# Mutating a nanobody against a Prevotella corporis sce7725 family protein

Target, a sce7725 family protein from Prevotella corporis (possibly one domain of it): MYYPLLRGRQFELLALRGLSDDARYRQFVIPIIEPVRLDLKSLQLANDKFAECDCHSYLIVNPSVGEIADDDSPQLISDFLHNPAEKGLAFRPAFLCDEWLLENKGQLKSFNNALLVCMNVNSTSKCKFT

Starting nanobody, numbered sequentially rather than by an antibody scheme: QVQLQESGGGLVQAGGSLRLSCAVSGITVSDAYMYWYRQAPGKQRELVAIIYSKGNIKYADSAKGRFTISRDNTKNTVYLQMDNLKPEDTAVYYCNAFKYSNDYWGQGTQVTVSS

All structures here were modeled, and the binding outcomes are predictions drawn from those models, not measurements.

## Round 1: Y35F/S101Y

Y35F/S101Y, in CDR1 and CDR3, was strongly disfavored by the calculation. In the starting nanobody, Y35 hydrogen-bonded to target D39 and lay against D39 and K41. Binder S101 touched target L45 and hydrogen-bonded to D48 and the Q44 backbone. The mutant gave up both hydroxyls in their original positions and could not be placed reliably, so the starting design remained the current lead.

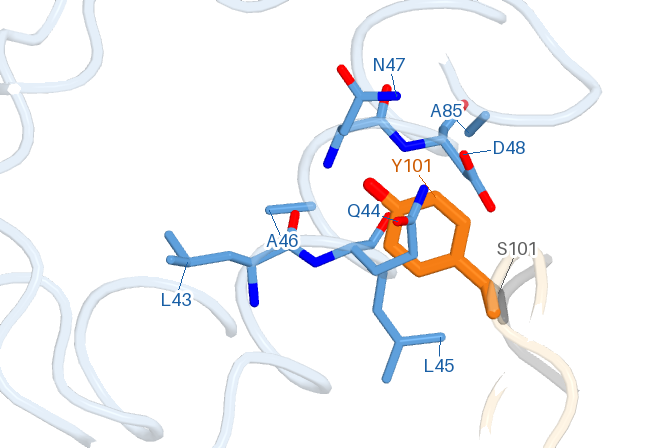
S101Y overlaid on the earlier pose near target Q44, L45 and D48, with the old side chain gray, the new one orange and target residues blue. Only one of the repeated predictions is pictured each time, with dashes for its possible hydrogen bonds; the text follows the consensus of the predictions, so the two can differ.

## Round 2: S53Q/S101F

S53Q/S101F was a far poorer predicted binder and was discarded. Binder S53, in CDR2, had only grazed target N83, whereas S101 had hydrogen bonds that phenylalanine's side chain cannot make. No trustworthy complex emerged, and either mutation could have been responsible.

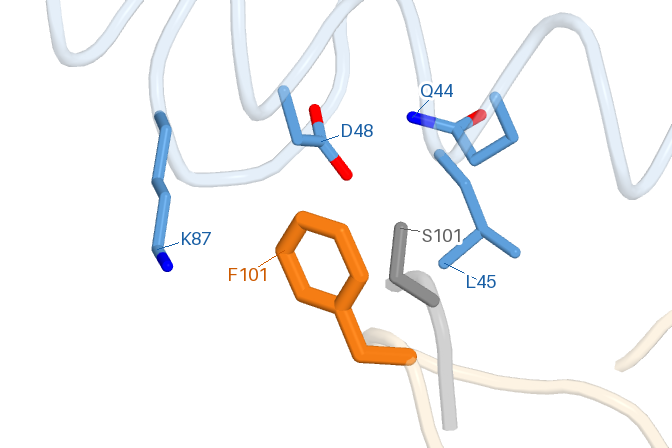
S101F beside target Q44, L45 and D48.

## Round 3: S101I

S101I alone was predicted to bind much more weakly, again without a dependable pose, and was dropped. In these surroundings, a branched hydrocarbon apparently could not make up for the serine's hydrogen bonds to the target helix at Q44 and D48.

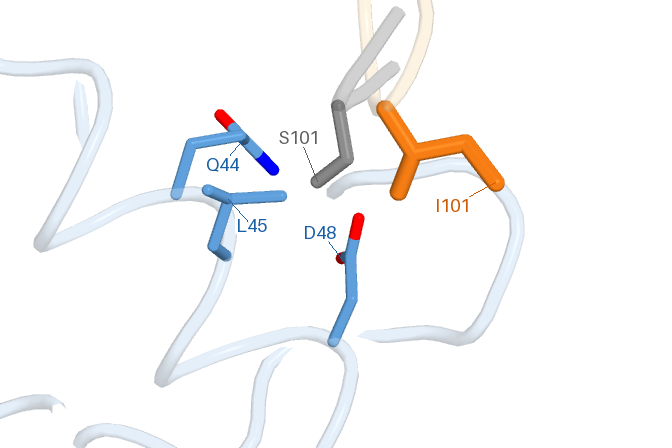
S101I with target Q44, L45 and D48.

## Round 4: Y35F

Y35F left predicted binding about the same, and the current lead stood. The ring still rested on target D39 and K41. Its hydrogen bond to D39 disappeared, as did the one from binder Y37, while binder I50 gained contact with D39. The hydroxyl therefore looked dispensable, which pointed to S101Y as the likelier problem in round 1.

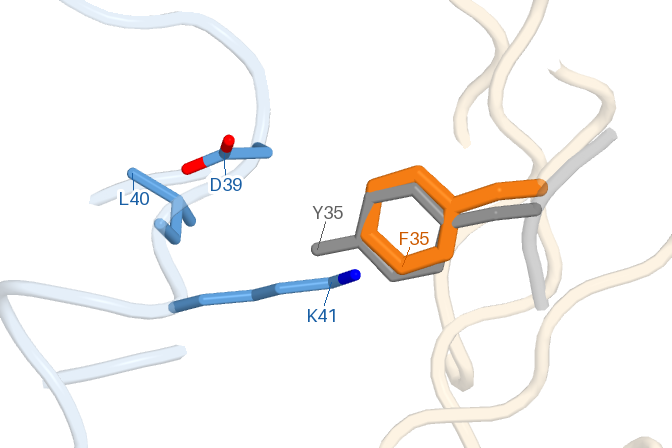
Y35F next to target D39, L40 and K41.

## Round 5: Y33V/F98D

The calculation heavily disfavored Y33V/F98D, which was set aside. Binder Y33, in CDR1, had covered target L40 and F80, and F98, in CDR3, had leaned on target K41 and Q44. Shrinking one ring and exchanging the other for a charge plausibly removed too much packing, though the model was too uncertain to show this.

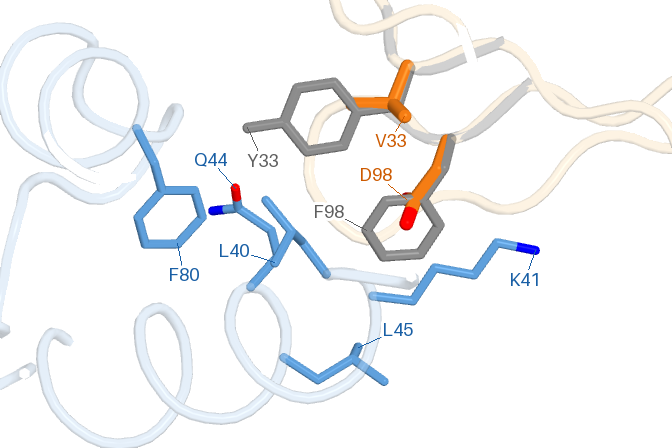
Y33V/F98D laid onto the earlier pose, with target L40, K41, Q44 and F80.

## Round 6: Y33F/N96S

Y33F/N96S was a poorer predicted binder and was not kept. Phenylalanine preserved the ring that had met target L40 and F80, while serine shortened a CDR3 side chain that had hydrogen-bonded to target K41. Serine may not have reached the lysine, but with two mutations and no reliable pose, the cause stayed open.

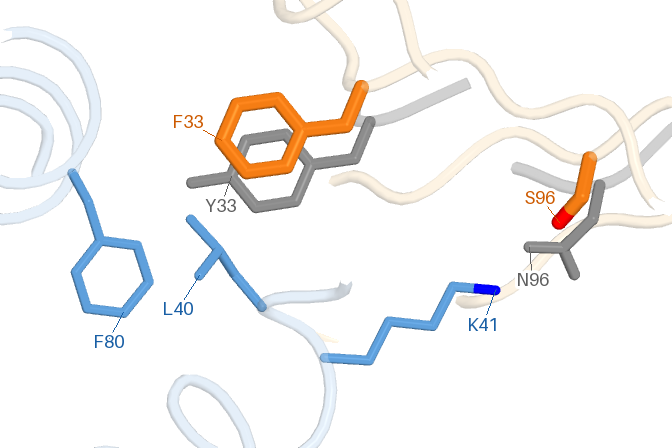
Y33F/N96S near target L40, K41 and F80.

## Round 7: S53Y

S53Y was predicted to bind much more tightly and became the current lead. Where the serine had scarcely reached target N83, tyrosine lay against D79 and N83 and hydrogen-bonded to the D79 backbone. A long aromatic side chain with a polar tip seemed to suit this underused spot at the end of a target helix. The gain came despite binder K58 losing its hydrogen bond to target S73.

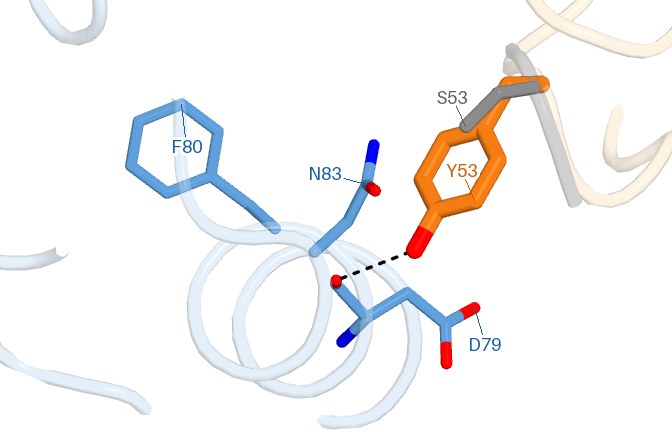
S53Y with target D79, F80 and N83.

## Round 8: K58R/Y100K

The calculation favored K58R/Y100K, and both mutations joined Y53 in the current lead. Binder K58, in CDR2, had formed salt bridges with target D70 and D72. Arginine kept the D72 bridge and the packing against L38 and L76, trading D70 for hydrogen bonds to the backbone of E67 and I68. Its broad guanidinium group is well suited to engaging several acceptors at once.

In CDR3, binder Y100 had rested against target E86, whereas lysine hydrogen-bonded to the P84 backbone. Either new link to the target's loops could have supplied the gain.

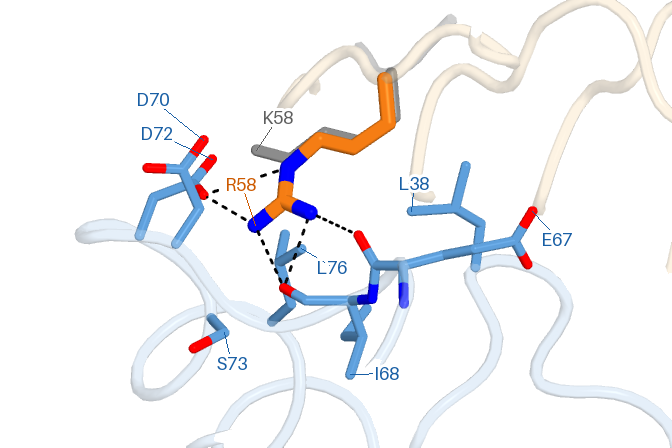
K58R among target L38, E67, I68, D70, D72 and L76.

## Round 9: N96D/S101F

N96D/S101F was predicted to bind more weakly than the current lead and was rejected. Binder D96 turned the hydrogen bond with target K41 into a salt bridge, while F101 merely lay against target D48, to which serine had hydrogen-bonded. A ring is a poor partner for a carboxylate, and burying a new charge can cost more than its salt bridge returns, so both mutations were suspects.

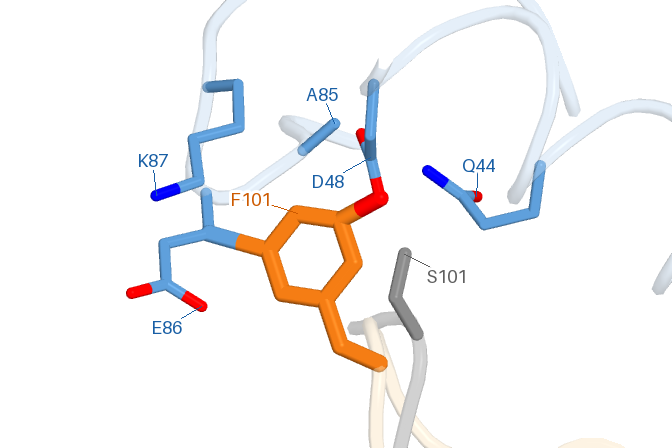
S101F near target Q44, D48 and A85.

## Round 10: Y53K/K100V

Y53K/K100V was a much poorer predicted binder, leaving the current lead unchanged. Binder K53 hydrogen-bonded to target N83 but lost the tyrosine's packing and its bond to the D79 backbone. Binder V100 touched target E86 but gave up the bond to P84. Given round 7, losing the ring probably mattered, although it was not tested separately here.

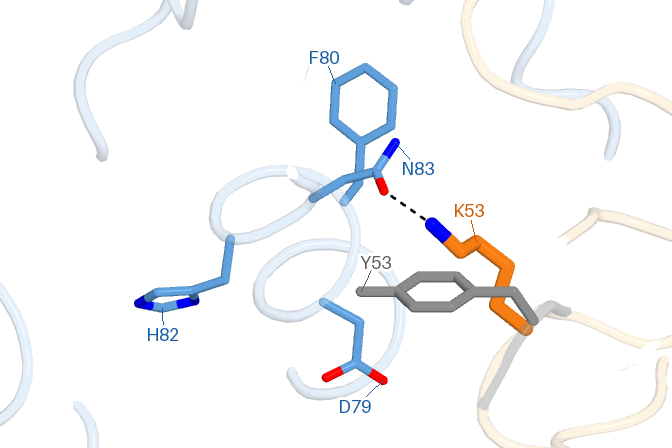
Y53K facing target D79, F80, H82 and N83.

## Round 11: F98N/S101F

F98N/S101F was a better predicted binder and took over as the current lead. Binder N98 replaced the ring's packing against target K41 and Q44 with a hydrogen bond to Q44. Binder F101 gave up the serine's bond to D48 and settled among target Q44, N47, F80, N83, A85 and L89, a partly hydrophobic pocket between helices and a loop. Binder Y37 also gained packing against D39 and K41, and Y53 a bond to the N83 backbone.

In round 9, with F98 present, the same phenylalanine had reached only D48. The smaller N98 may have opened its way into the pocket, but neither mutation was tried alone.

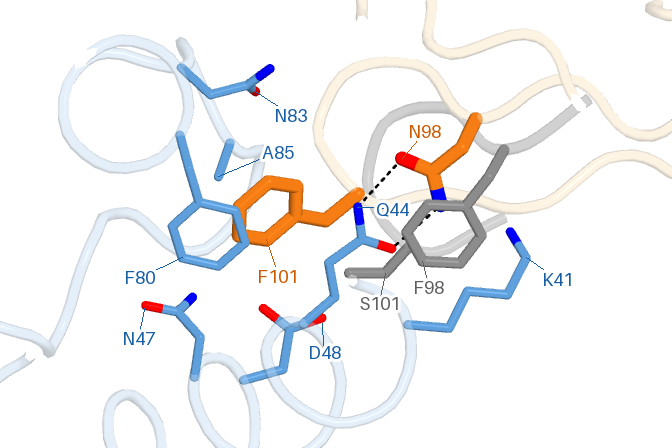
F98N/S101F with target K41, Q44, N47, F80, N83 and A85.

## Round 12: Y33R/Y53R

Y33R/Y53R was strongly disfavored by the calculation and was abandoned. Binder Y33 had packed against target L40, and Y53 had combined packing with backbone hydrogen bonds at D79 and N83. Flexible, charged arginines presumably replaced these rings poorly, though no credible complex was available to inspect.

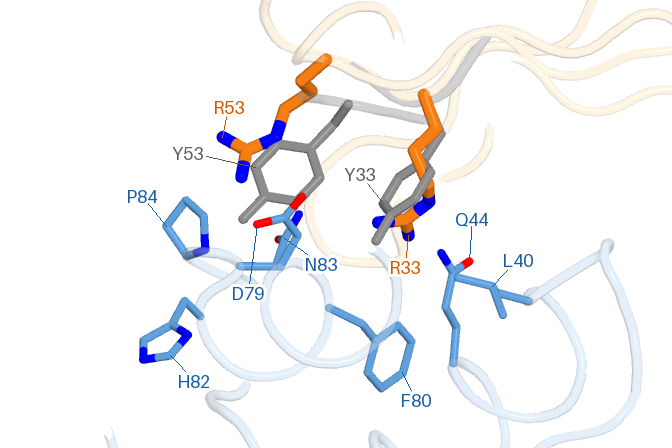
Y33R/Y53R superimposed on the earlier pose, near target L40, D79, F80 and N83.

## Round 13: Y52K

Y52K, in CDR2, was predicted to bind far more weakly and was not carried forward. The tyrosine had spanned target L40 and L76 while hydrogen-bonding to the L38 backbone. The mutant's placement was uncertain, but lysine would probably have removed that broad contact and put a charge among leucines.

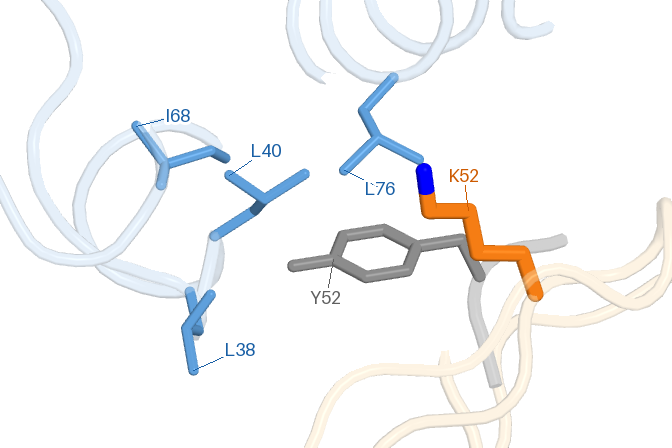
Y52K laid onto the earlier pose among target L38, L40, I68 and L76.

## Round 14: Y33F

The calculation disfavored Y33F, so the current lead kept its tyrosine. The ring's contacts moved from target L40 to L76 and D79. Binder Y52 touched D79 but lost L40 and its bond to the L38 backbone, and Y53 lost its bond to N83. New hydrogen bonds to target Q44, from binder D103 and the F101 backbone, evidently did not compensate. Y33 had shown no hydrogen bond to the target, so the contacts did not explain why its hydroxyl mattered.

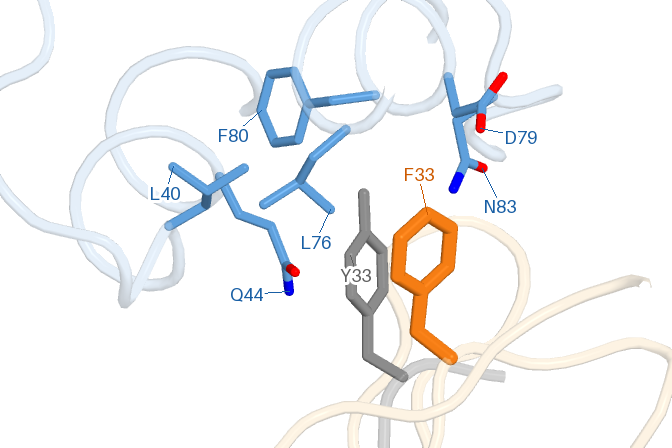
Y33F with target L40, L76, D79 and F80.

## Round 15: N56Y/K100M

N56Y/K100M was a far poorer predicted binder and was discarded without yielding a reliable pose. Binder N56, in CDR2, had hydrogen-bonded to target D72 and touched L76. Binder K100 by now lay along target P84 and A85, with a backbone-to-backbone bond to E86. Methionine could in principle keep that bond, so crowding by Y56 was a reasonable guess, though losing the lysine's charge may also have counted.

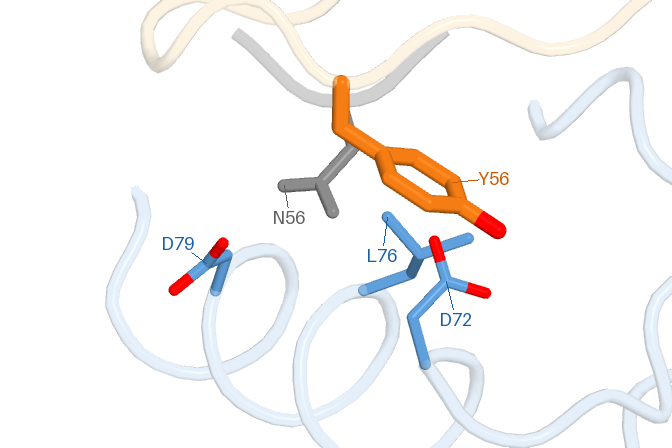
N56Y overlaid on the earlier pose beside target D72, L76 and D79.

## Round 16: Y33L/N102Y

Y33L/N102Y was predicted to bind much more weakly, and the current lead stayed. Binder L33 still met target L40, but Y102, in CDR3, only brushed target E86, to which asparagine had hydrogen-bonded. Binder Y53 lost both backbone bonds, and Y37 its packing against D39. New links from binder Y35 to the L40 backbone, K54 to D79 and R58 to S73 apparently fell short of replacing them.

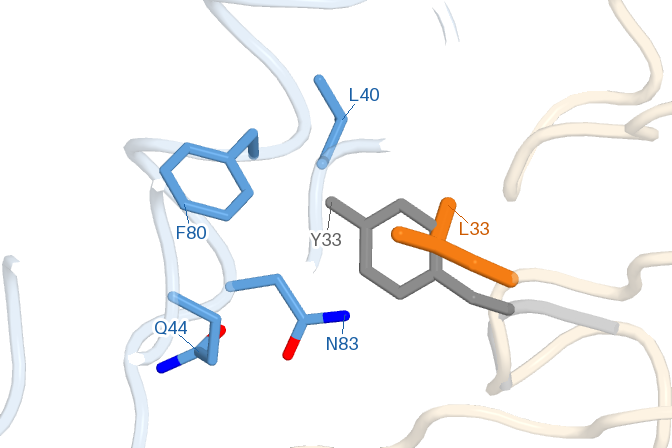
Y33L near target L40, Q44, F80 and N83.

## Round 17: Y33L/F101G

Y33L/F101G was heavily disfavored by the calculation and was dropped. Glycine vacated the pocket that binder F101 had filled, leaving only glancing contact with target Q44, D48 and A85. Binder L33 again touched target L40, and the same losses at Y37 and Y53 and gains at Y35 and K54 recurred. That repetition suggested leucine was shifting the interface, with the empty pocket a likely additional cost.

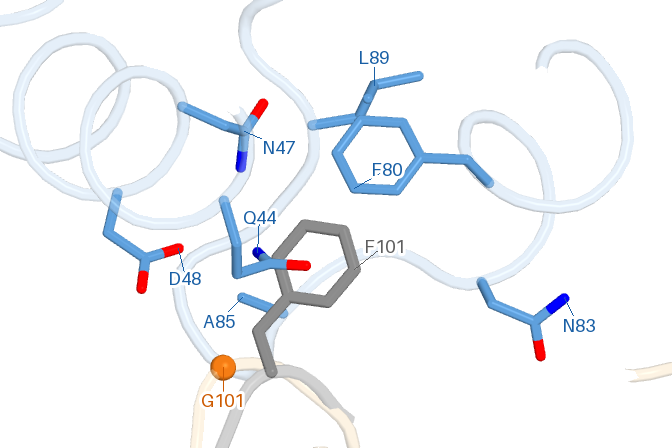
F101G amid target Q44, N47, D48, F80, N83, A85 and L89.

## Round 18: Y52A

Y52A was a much poorer predicted binder and was not adopted. Alanine made no lasting target contact, forfeiting L40, L76 and the bond to the L38 backbone. Binder Y33 moved from L40 to L76, Y35 lost its packing against K41, and Y53 its packing against D79. New contacts from binder I50 to L38 and R58 to D70 did not rescue the design. Together with Y52K, this suggested that Y52 also held its neighbors in register.

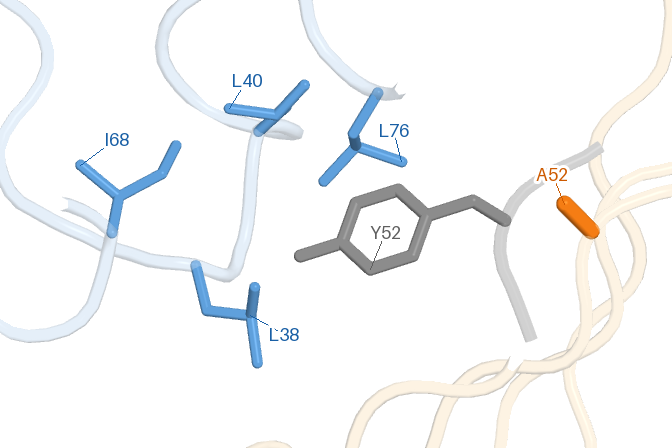
Y52A with target L38, L40, I68 and L76.

## The final design and what the target wants

The best design was the lead from round 11, carrying S53Y/K58R/F98N/Y100K/S101F. It was predicted to bind far more tightly than the starting nanobody, with a confidently modeled interface.

Final sequence: QVQLQESGGGLVQAGGSLRLSCAVSGITVSDAYMYWYRQAPGKQRELVAIIYYKGNIRYADSAKGRFTISRDNTKNTVYLQMDNLKPEDTAVYYCNANKKFNDYWGQGTQVTVSS

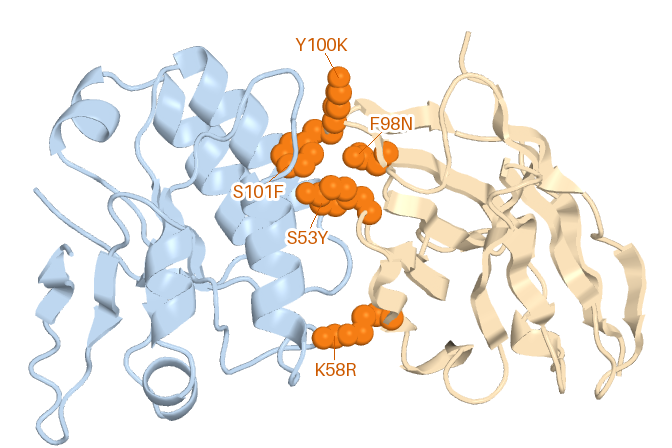
The final complex, with the target pale blue, the binder pale orange and side chains that differ from the start as orange spheres.

The predictions favored a core of binder tyrosines: Y33 against target L40, Y52 across L40 and L76 with a bond to the L38 backbone, and Y53 against D79 and N83 with bonds to their backbone. At binder position 35, either tyrosine or phenylalanine served against target D39 and K41.

Around that core, the preferred models used polar side chains. Binder R58 engaged target D72 and the E67 and I68 backbone, N56 bonded to D72, and N96 and D103 held K41. Binder K100 and N102 followed the target loop from P84 to E86. Phenylalanine at binder position 101 was favored when accompanied by the small, polar N98 and seated in the pocket by target F80, A85 and L89. The gains at 58 and 100, like those at 98 and 101, were seen only as pairs.

The calculations argued against replacing the tyrosines at 33, 52 and 53, especially with small or charged residues, and against bulk at 101 while F98 remained. Variants with rings at 56 or 102, or with N96 replaced, also fared poorly, though always alongside another mutation. Above all, the predictions favored filling underused space while preserving hydrogen bonds to the target's backbone.